Mutating a minibinder against OsmC

The target was the osmotically inducible protein OsmC from Flavobacterium.

Target sequence: MVRISARIGTTNYTTHIKGSHQIIADEPAEKGGSNQGLNPGELLAASLASCSLITIRMYAQRKEWDLTSAYVEISYDHDIKENTANMIKHITLSGNLDEEQRQRLKYIAGKCPVHRILEKSVTIESFLTDAV

Starting binder: GLSEEEIEIVRSVVERVIARAEEAGKPSEHPDGAREFLAAVEDGEPKPSLDAVDFASVAYLFAAPEFSEEERRVMNKALDRAEERARQ

Every structure and binding outcome here was predicted by computer, and nothing was measured.

1. When the binder mutations asparagine 76 to leucine and arginine 87 to lysine were modeled, both in helix 4, the complex was destabilized. Leu76 lay against the target's Arg62, as asparagine had. The shorter Lys87 lost the salt bridge to target Glu100 yet stayed near the positive Arg104, which may have left repulsion without compensation. The starting design remained the running best.

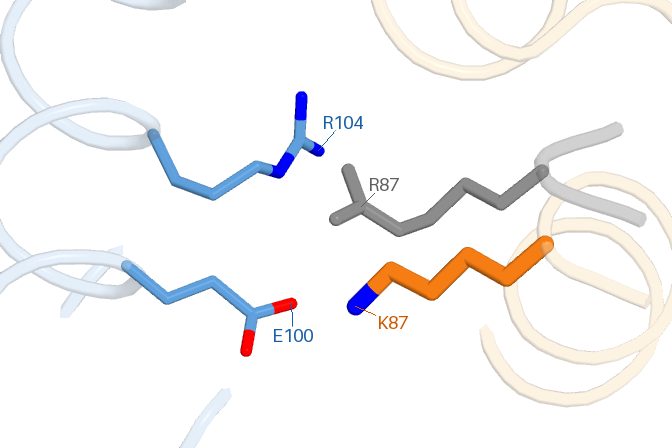
Arginine 87 to lysine near target Glu100 and Arg104, with the old side chain gray, the new one orange and target residues blue. Throughout, dashed lines are the polar contacts of just the one model drawn; the text goes by what most predictions agree on, which may be fewer bonds.

2. The mutant combining leucine 61 to valine in helix 3 with leucine 79 to tyrosine in helix 4 lost much predicted strength against the running best. Leu61 had rested on the target's Met58, Tyr59 and Arg62, and Leu79 on that same arginine. The mutant could not be placed reliably on the target, so its contacts offered no explanation, and it was dropped.

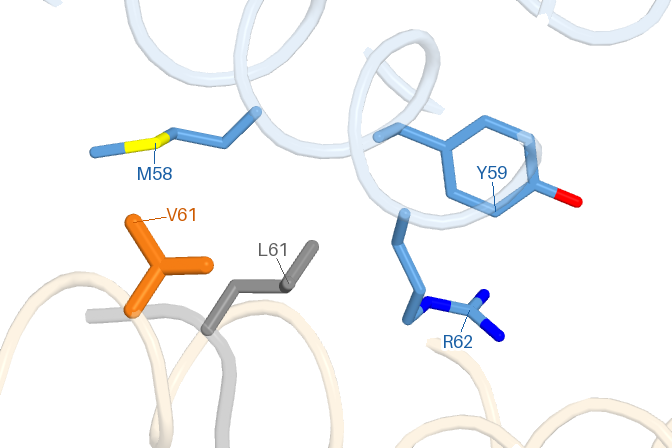
Leucine 61 to valine, with target Met58, Tyr59 and Arg62.

3. With serine 57 to asparagine in helix 3 and glutamate 83 to proline in helix 4, the target was expected to be held far more weakly. Ser57 had made little contact, but Glu83 had hydrogen-bonded to target Tyr59 and paired with Arg62 and Lys63. Proline lacks that charge and tends to break helices, a plausible cause, though no trustworthy binding arrangement emerged. Neither mutation was kept.

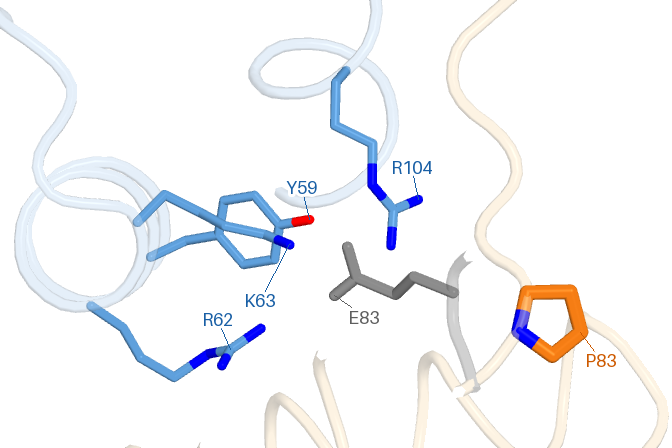
Glutamate 83 to proline, with target Tyr59, Arg62, Lys63 and Arg104.

4. It seemed that histidine 30 to tyrosine in helix 2, together with phenylalanine 62 to tyrosine in helix 3, left predicted affinity higher. His30 had made no lasting contact, whereas Tyr30 hydrogen-bonded to the target backbone at Lys111 and Cys112 and leaned on Pro113 and Arg116. Tyr62 preserved the ring's contacts with target Ile54, Met58 and Pro113 and added a hydrogen bond to Thr55. The binder's loop residue Pro27 also settled against target Arg116, Ile117 and Lys120. Either tyrosine could have helped, and this mutant became the running best.

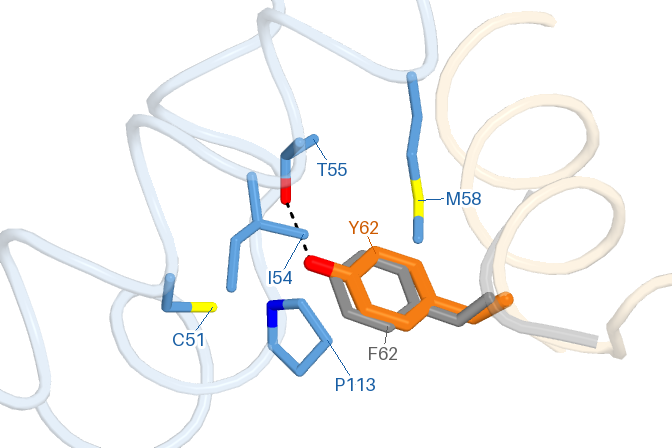
Phenylalanine 62 to tyrosine, with target Ile54, Thr55, Met58 and Pro113.

5. When aspartate 51 to methionine in helix 3 and aspartate 80 to tyrosine in helix 4 were introduced into the running best, predicted binding declined sharply. Asp51 had formed a salt bridge with target Lys111, and Asp80 with Arg62 and Lys63. Met51 made no consistent contact, and Tyr80 only grazed its neighbors. Removing negative charge opposite these basic residues was the likely cost, and the mutant was discarded.

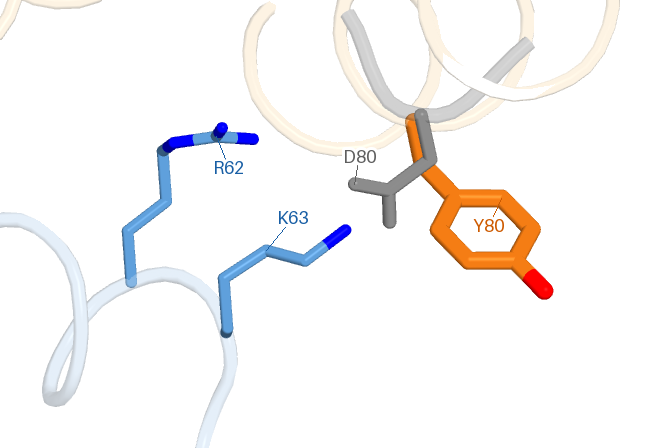
Aspartate 80 to tyrosine, with target Arg62 and Lys63.

6. Once aspartate 80 to asparagine and glutamate 83 to isoleucine were in helix 4, computed affinity was much lower. Asn80 still hydrogen-bonded to the target's Arg62 and Lys63 but offered no opposing charge. Ile83 gave up the glutamate's salt bridges and its bond to target Tyr59. Neutral hydrogen bonds apparently could not stand in for this acidic pair, which was retained.

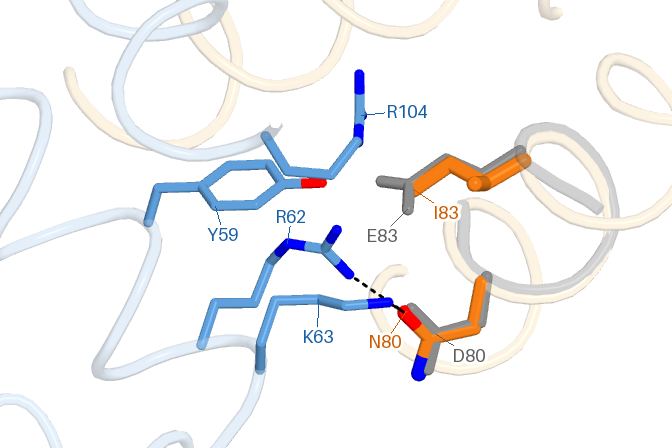
Aspartate 80 to asparagine and glutamate 83 to isoleucine, with target Tyr59, Arg62, Lys63 and Arg104.

7. When proline 27 to tyrosine in the loop and tyrosine 62 to tryptophan in helix 3 were modeled, the complex was essentially unaffected. Trp62 reproduced the tyrosine's contacts, including the hydrogen bond to target Thr55, suggesting room for a larger ring. Tyr27 lost most of the proline's contacts, while binder Val58 gained contact with target Ile108 and Lys111, perhaps in compensation. The running best stood.

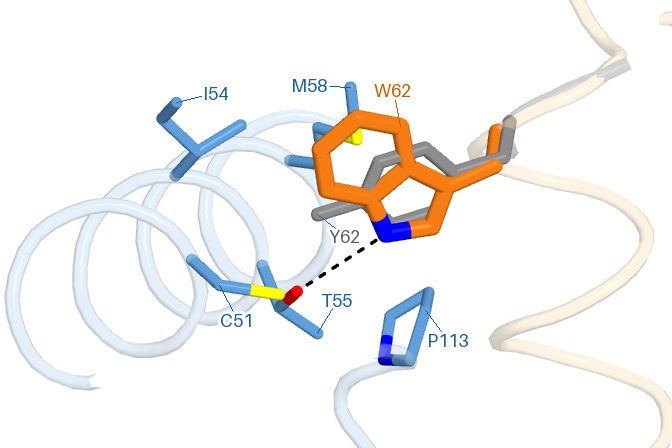
Tyrosine 62 to tryptophan, with target Ile54, Thr55, Met58 and Pro113.

8. The mutant carrying aspartate 54 to glutamate in helix 3 and leucine 79 to isoleucine in helix 4 lost predicted strength against the running best. Glu54 kept the salt bridge to target Arg104 and the contacts with Tyr107, Ile108 and Lys111, and Ile79 still met target Arg62. These unchanged contacts did not explain the decline. Both conservative mutations were set aside.

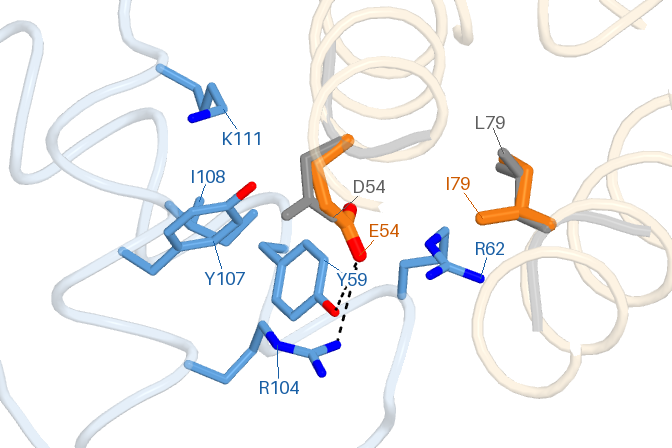
Aspartate 54 to glutamate and leucine 79 to isoleucine, with target Arg62, Arg104, Tyr107, Ile108 and Lys111.

9. With proline 27 to aspartate in the loop and tyrosine 62 to phenylalanine in helix 3, the target was expected to be held about equally tightly. Asp27 retained only the contact with target Lys120. Phe62 kept its nonpolar contacts but lost the hydrogen bond to target Thr55. This hinted that the ring mattered more than its hydroxyl, although new contacts from binder Val58 and Asn76 may have masked a loss. The running best was unchanged.

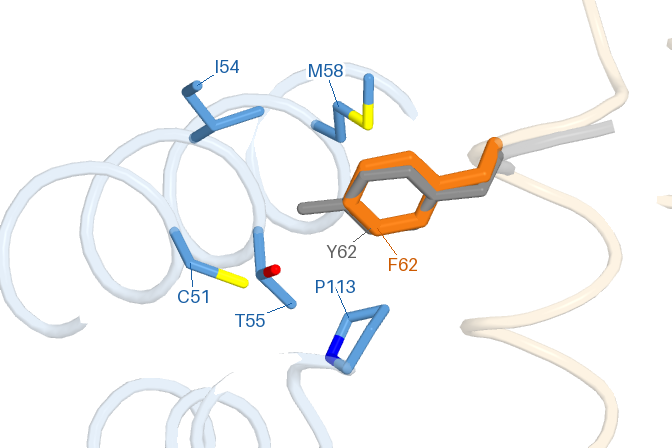
Tyrosine 62 to phenylalanine, with target Ile54, Thr55, Met58 and Pro113.

10. Lysine 26 to tryptophan in the loop, paired with serine 57 to aspartate in helix 3, appeared to leave computed affinity higher. Lys26 had not engaged the target, but Trp26 lay against its Pro113, a common pairing of rings. Where serine had only brushed target Tyr59 and Arg62, Asp57 pressed against them and formed a salt bridge with the arginine, which binder Tyr60 now also reached. The mutations could not be credited separately, and both entered the new running best.

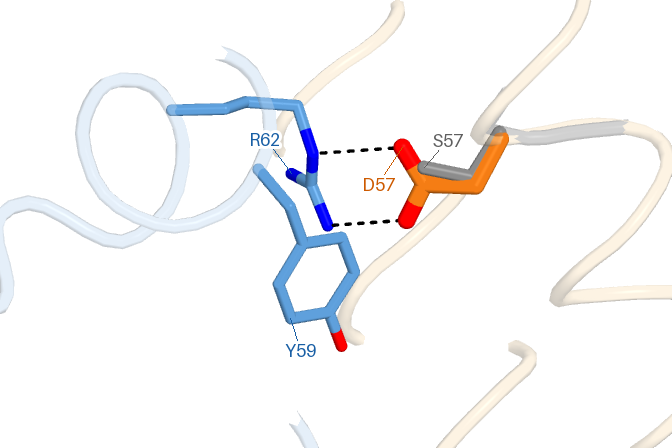
Serine 57 to aspartate, with target Tyr59 and Arg62.

11. When tyrosine 30 to leucine in helix 2 and leucine 79 to tyrosine in helix 4 were introduced, predicted binding declined steeply. Leu30 could not hydrogen-bond to the target backbone and only skimmed Lys111 and Pro113. Tyr79, despite its size, made less contact with target Arg62 than leucine had. Either loss could have contributed, and neither mutation was carried forward.

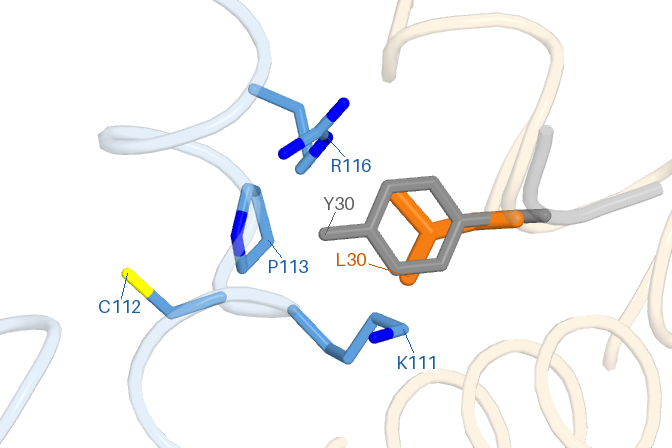
Tyrosine 30 to leucine, with target Lys111, Cys112, Pro113 and Arg116.

12. Once glutamate 29 to aspartate in helix 2 and glutamate 83 to tyrosine in helix 4 were in the sequence, predicted affinity was lower. Asp29 preserved the salt bridges to target Arg116 and Lys120, though it no longer lay along the lysine. Glu83 had by now been pairing with target Lys63 and Arg104 as well as bonding to Tyr59, and tyrosine replaced none of this. That seemed the likelier cause, and the mutant was dropped.

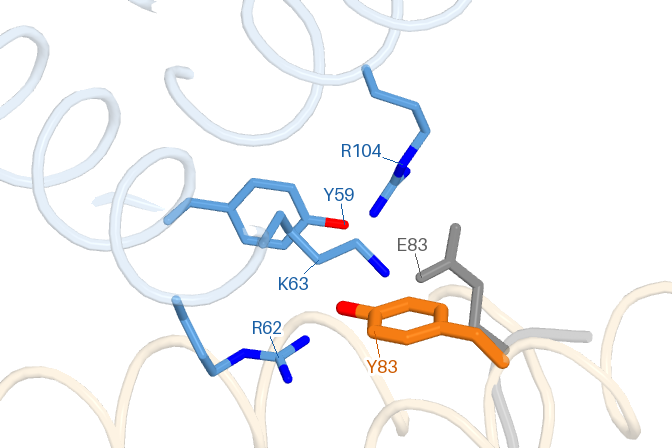
Glutamate 83 to tyrosine, with target Tyr59, Arg62, Lys63 and Arg104.

13. When tyrosine 30 to alanine in helix 2 and tyrosine 60 to valine in helix 3 were modeled, the complex was destabilized. Ala30 lost all steady contact around the target's Pro113, and Val60 no longer reached its Arg62. The smaller side chains presumably could not span the gap that the rings had filled. The running best kept both tyrosines.

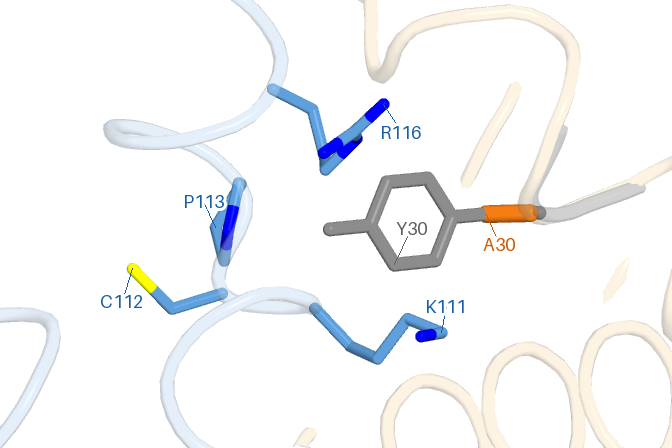
Tyrosine 30 to alanine, with target Lys111, Cys112, Pro113 and Arg116.

14. The mutant with leucine 61 to tyrosine in helix 3 and glutamate 83 to arginine in helix 4 fell far below the running best in predicted strength. Tyr61 gained a hydrogen bond to target Arg62 but lost contact with Tyr59. Arg83 abandoned the glutamate's interactions and put positive charge beside target Arg62 and Arg104. Attraction had probably turned into repulsion, and the mutant was discarded.

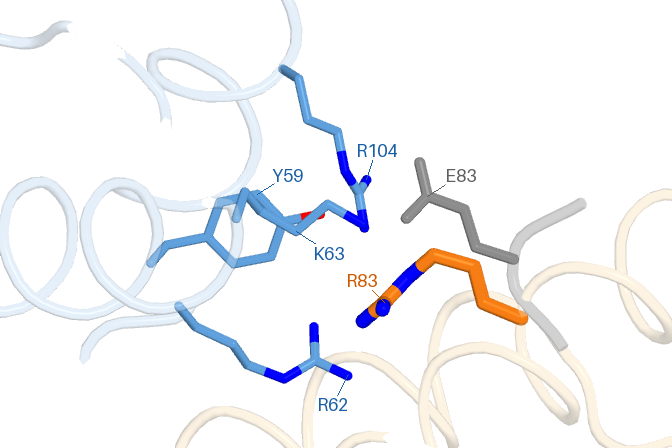
Glutamate 83 to arginine, with target Tyr59, Arg62, Lys63 and Arg104.

15. With phenylalanine 55 to methionine and tyrosine 62 to histidine, both in helix 3, the target was expected to be held more weakly. Phe55 had lain against target Lys111 and Arg116, whereas Met55 reached only the lysine. His62 kept the hydrogen bond to target Thr55 but lost contact with Ile54. Large aromatic rings may have covered these surfaces better, and the running best stood.

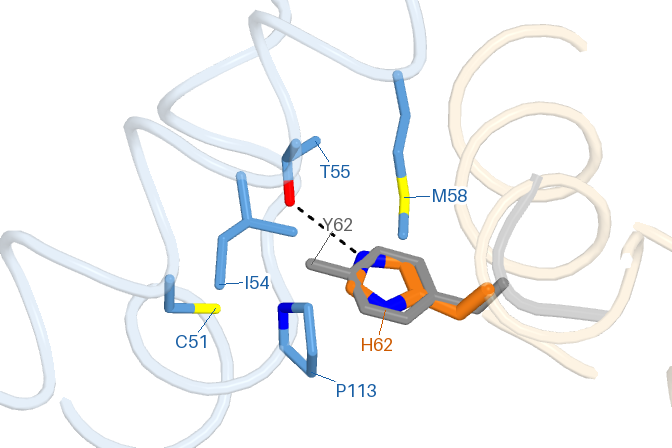
Tyrosine 62 to histidine, with target Ile54, Thr55, Met58 and Pro113.

16. It seemed that phenylalanine 55 to aspartate in helix 3, with glutamate 83 to isoleucine in helix 4, left predicted affinity lower. Asp55 exchanged the ring's contacts for salt bridges to target Lys111 and Arg116, while Ile83 again lost the glutamate's polar interactions. The new charge pairs apparently did not make up for what was removed, though their own worth remained unclear. Neither mutation was kept.

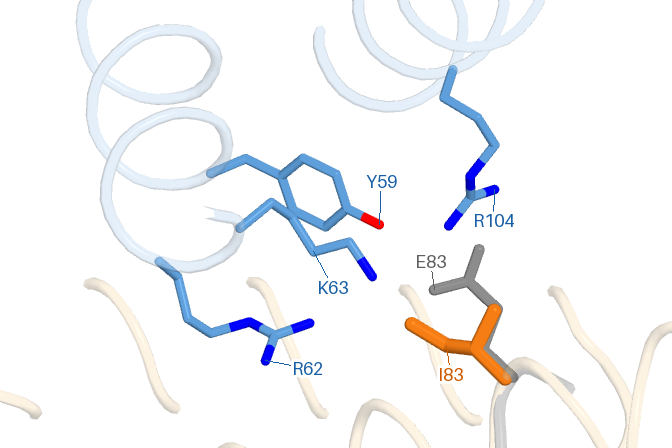
Glutamate 83 to isoleucine, with target Tyr59, Arg62, Lys63 and Arg104.

17. When tryptophan 26 to leucine in the loop and aspartate 57 to serine in helix 3 were introduced, predicted binding declined. Leu26 still touched the target's Pro113. Ser57 lost the salt bridge to target Arg62, and binder Tyr60 slipped off that arginine too. This pointed toward position 57, although leucine's smaller surface could also have mattered. The mutant was set aside.

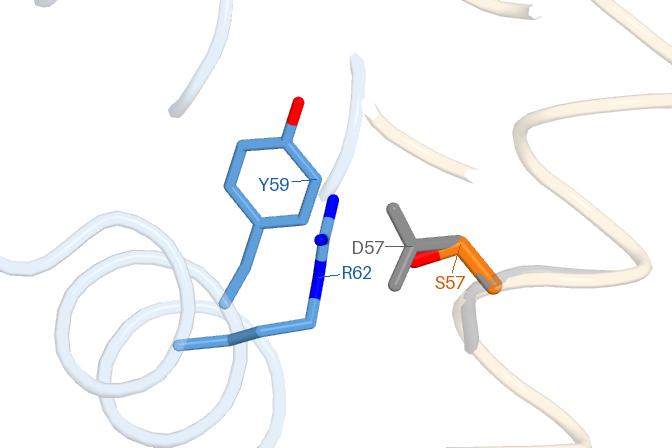
Aspartate 57 to serine, with target Tyr59 and Arg62.

18. Once tyrosine 30 to asparagine in helix 2 and aspartate 57 to serine in helix 3 were in the sequence, computed affinity was much lower. Asn30 was polar but probably too short to bond to the target backbone, and it merely grazed Lys111. Ser57 again gave up the salt bridge to target Arg62. Separate parts of the interface thus lost contact together, and the running best stayed.

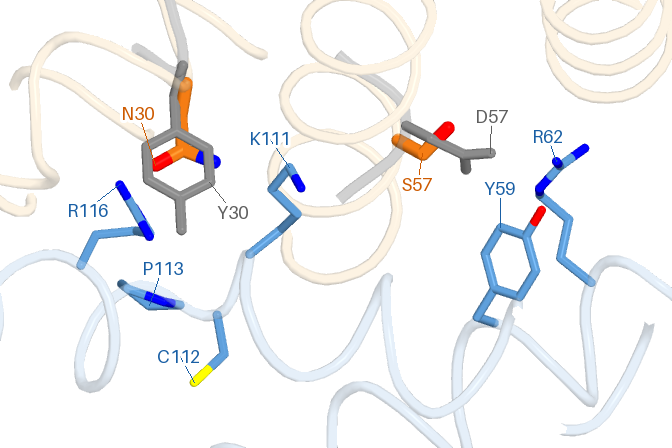
Tyrosine 30 to asparagine and aspartate 57 to serine, with target Tyr59, Arg62, Lys111, Cys112, Pro113 and Arg116.

19. When proline 27 to tyrosine in the loop and aspartate 57 to methionine in helix 3 were modeled, the complex was strongly destabilized. This time Tyr27 kept the proline's contacts and added a hydrogen bond to the backbone of target Ser121. Met57 touched target Tyr59 and Ile108 but lost the salt bridge to Arg62. Since Tyr27 had been tolerated in mutant 7, position 57 was the likelier cause. The mutant was dropped.

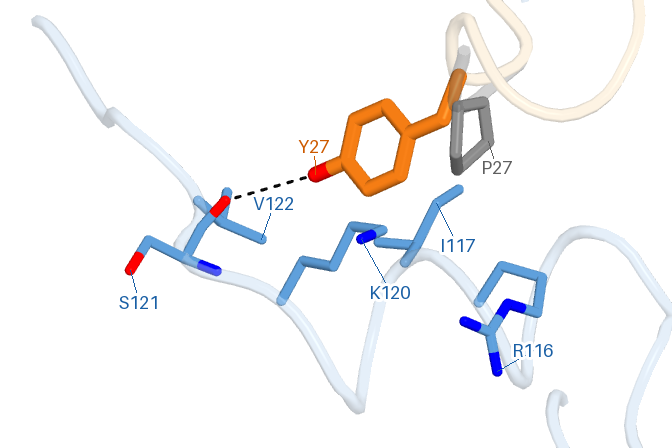
Proline 27 to tyrosine, with target Arg116, Ile117, Lys120 and Ser121.

The best design overall was mutant 10, which carried Trp26, Tyr30, Asp57 and Tyr62. It was predicted to bind far better than the starting design, with a confidently modeled interface.

Final binder: GLSEEEIEIVRSVVERVIARAEEAGWPSEYPDGAREFLAAVEDGEPKPSLDAVDFADVAYLYAAPEFSEEERRVMNKALDRAEERARQ

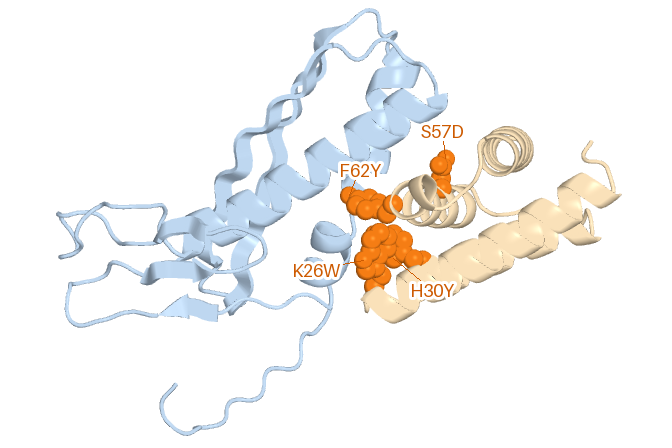
The whole final complex, with the target pale blue, the binder pale orange and side chains that differ from the start as orange spheres.

Because mutations came in pairs, each position's role was inferred. The predictions favored acidic binder residues facing this basic surface: Asp57 at target Arg62, Asp80 at Arg62 and Lys63, and Glu83 at Tyr59, Lys63 and Arg104. Binder Glu29, Asp51 and Asp54 extended the pattern to target Arg116, Lys120, Lys111 and Arg104, while binder Arg87 met the acidic Glu100.

They also favored rings around the target's Pro113. Binder position 30 suited tyrosine, long enough to bond to the target backbone, with Trp26 and Phe55 making further contacts in that region. Position 62 accepted phenylalanine, tyrosine or tryptophan against target Ile54 and Met58. Binder Val58, Tyr60, Leu61 and Leu79 supplied close packing, and position 27 appeared tolerant.

The changes to avoid, by these predictions, were removing the negative charge at binder positions 57, 80 or 83, placing proline or a positive charge at 83, shrinking Tyr30, and replacing the leucines at 61 and 79.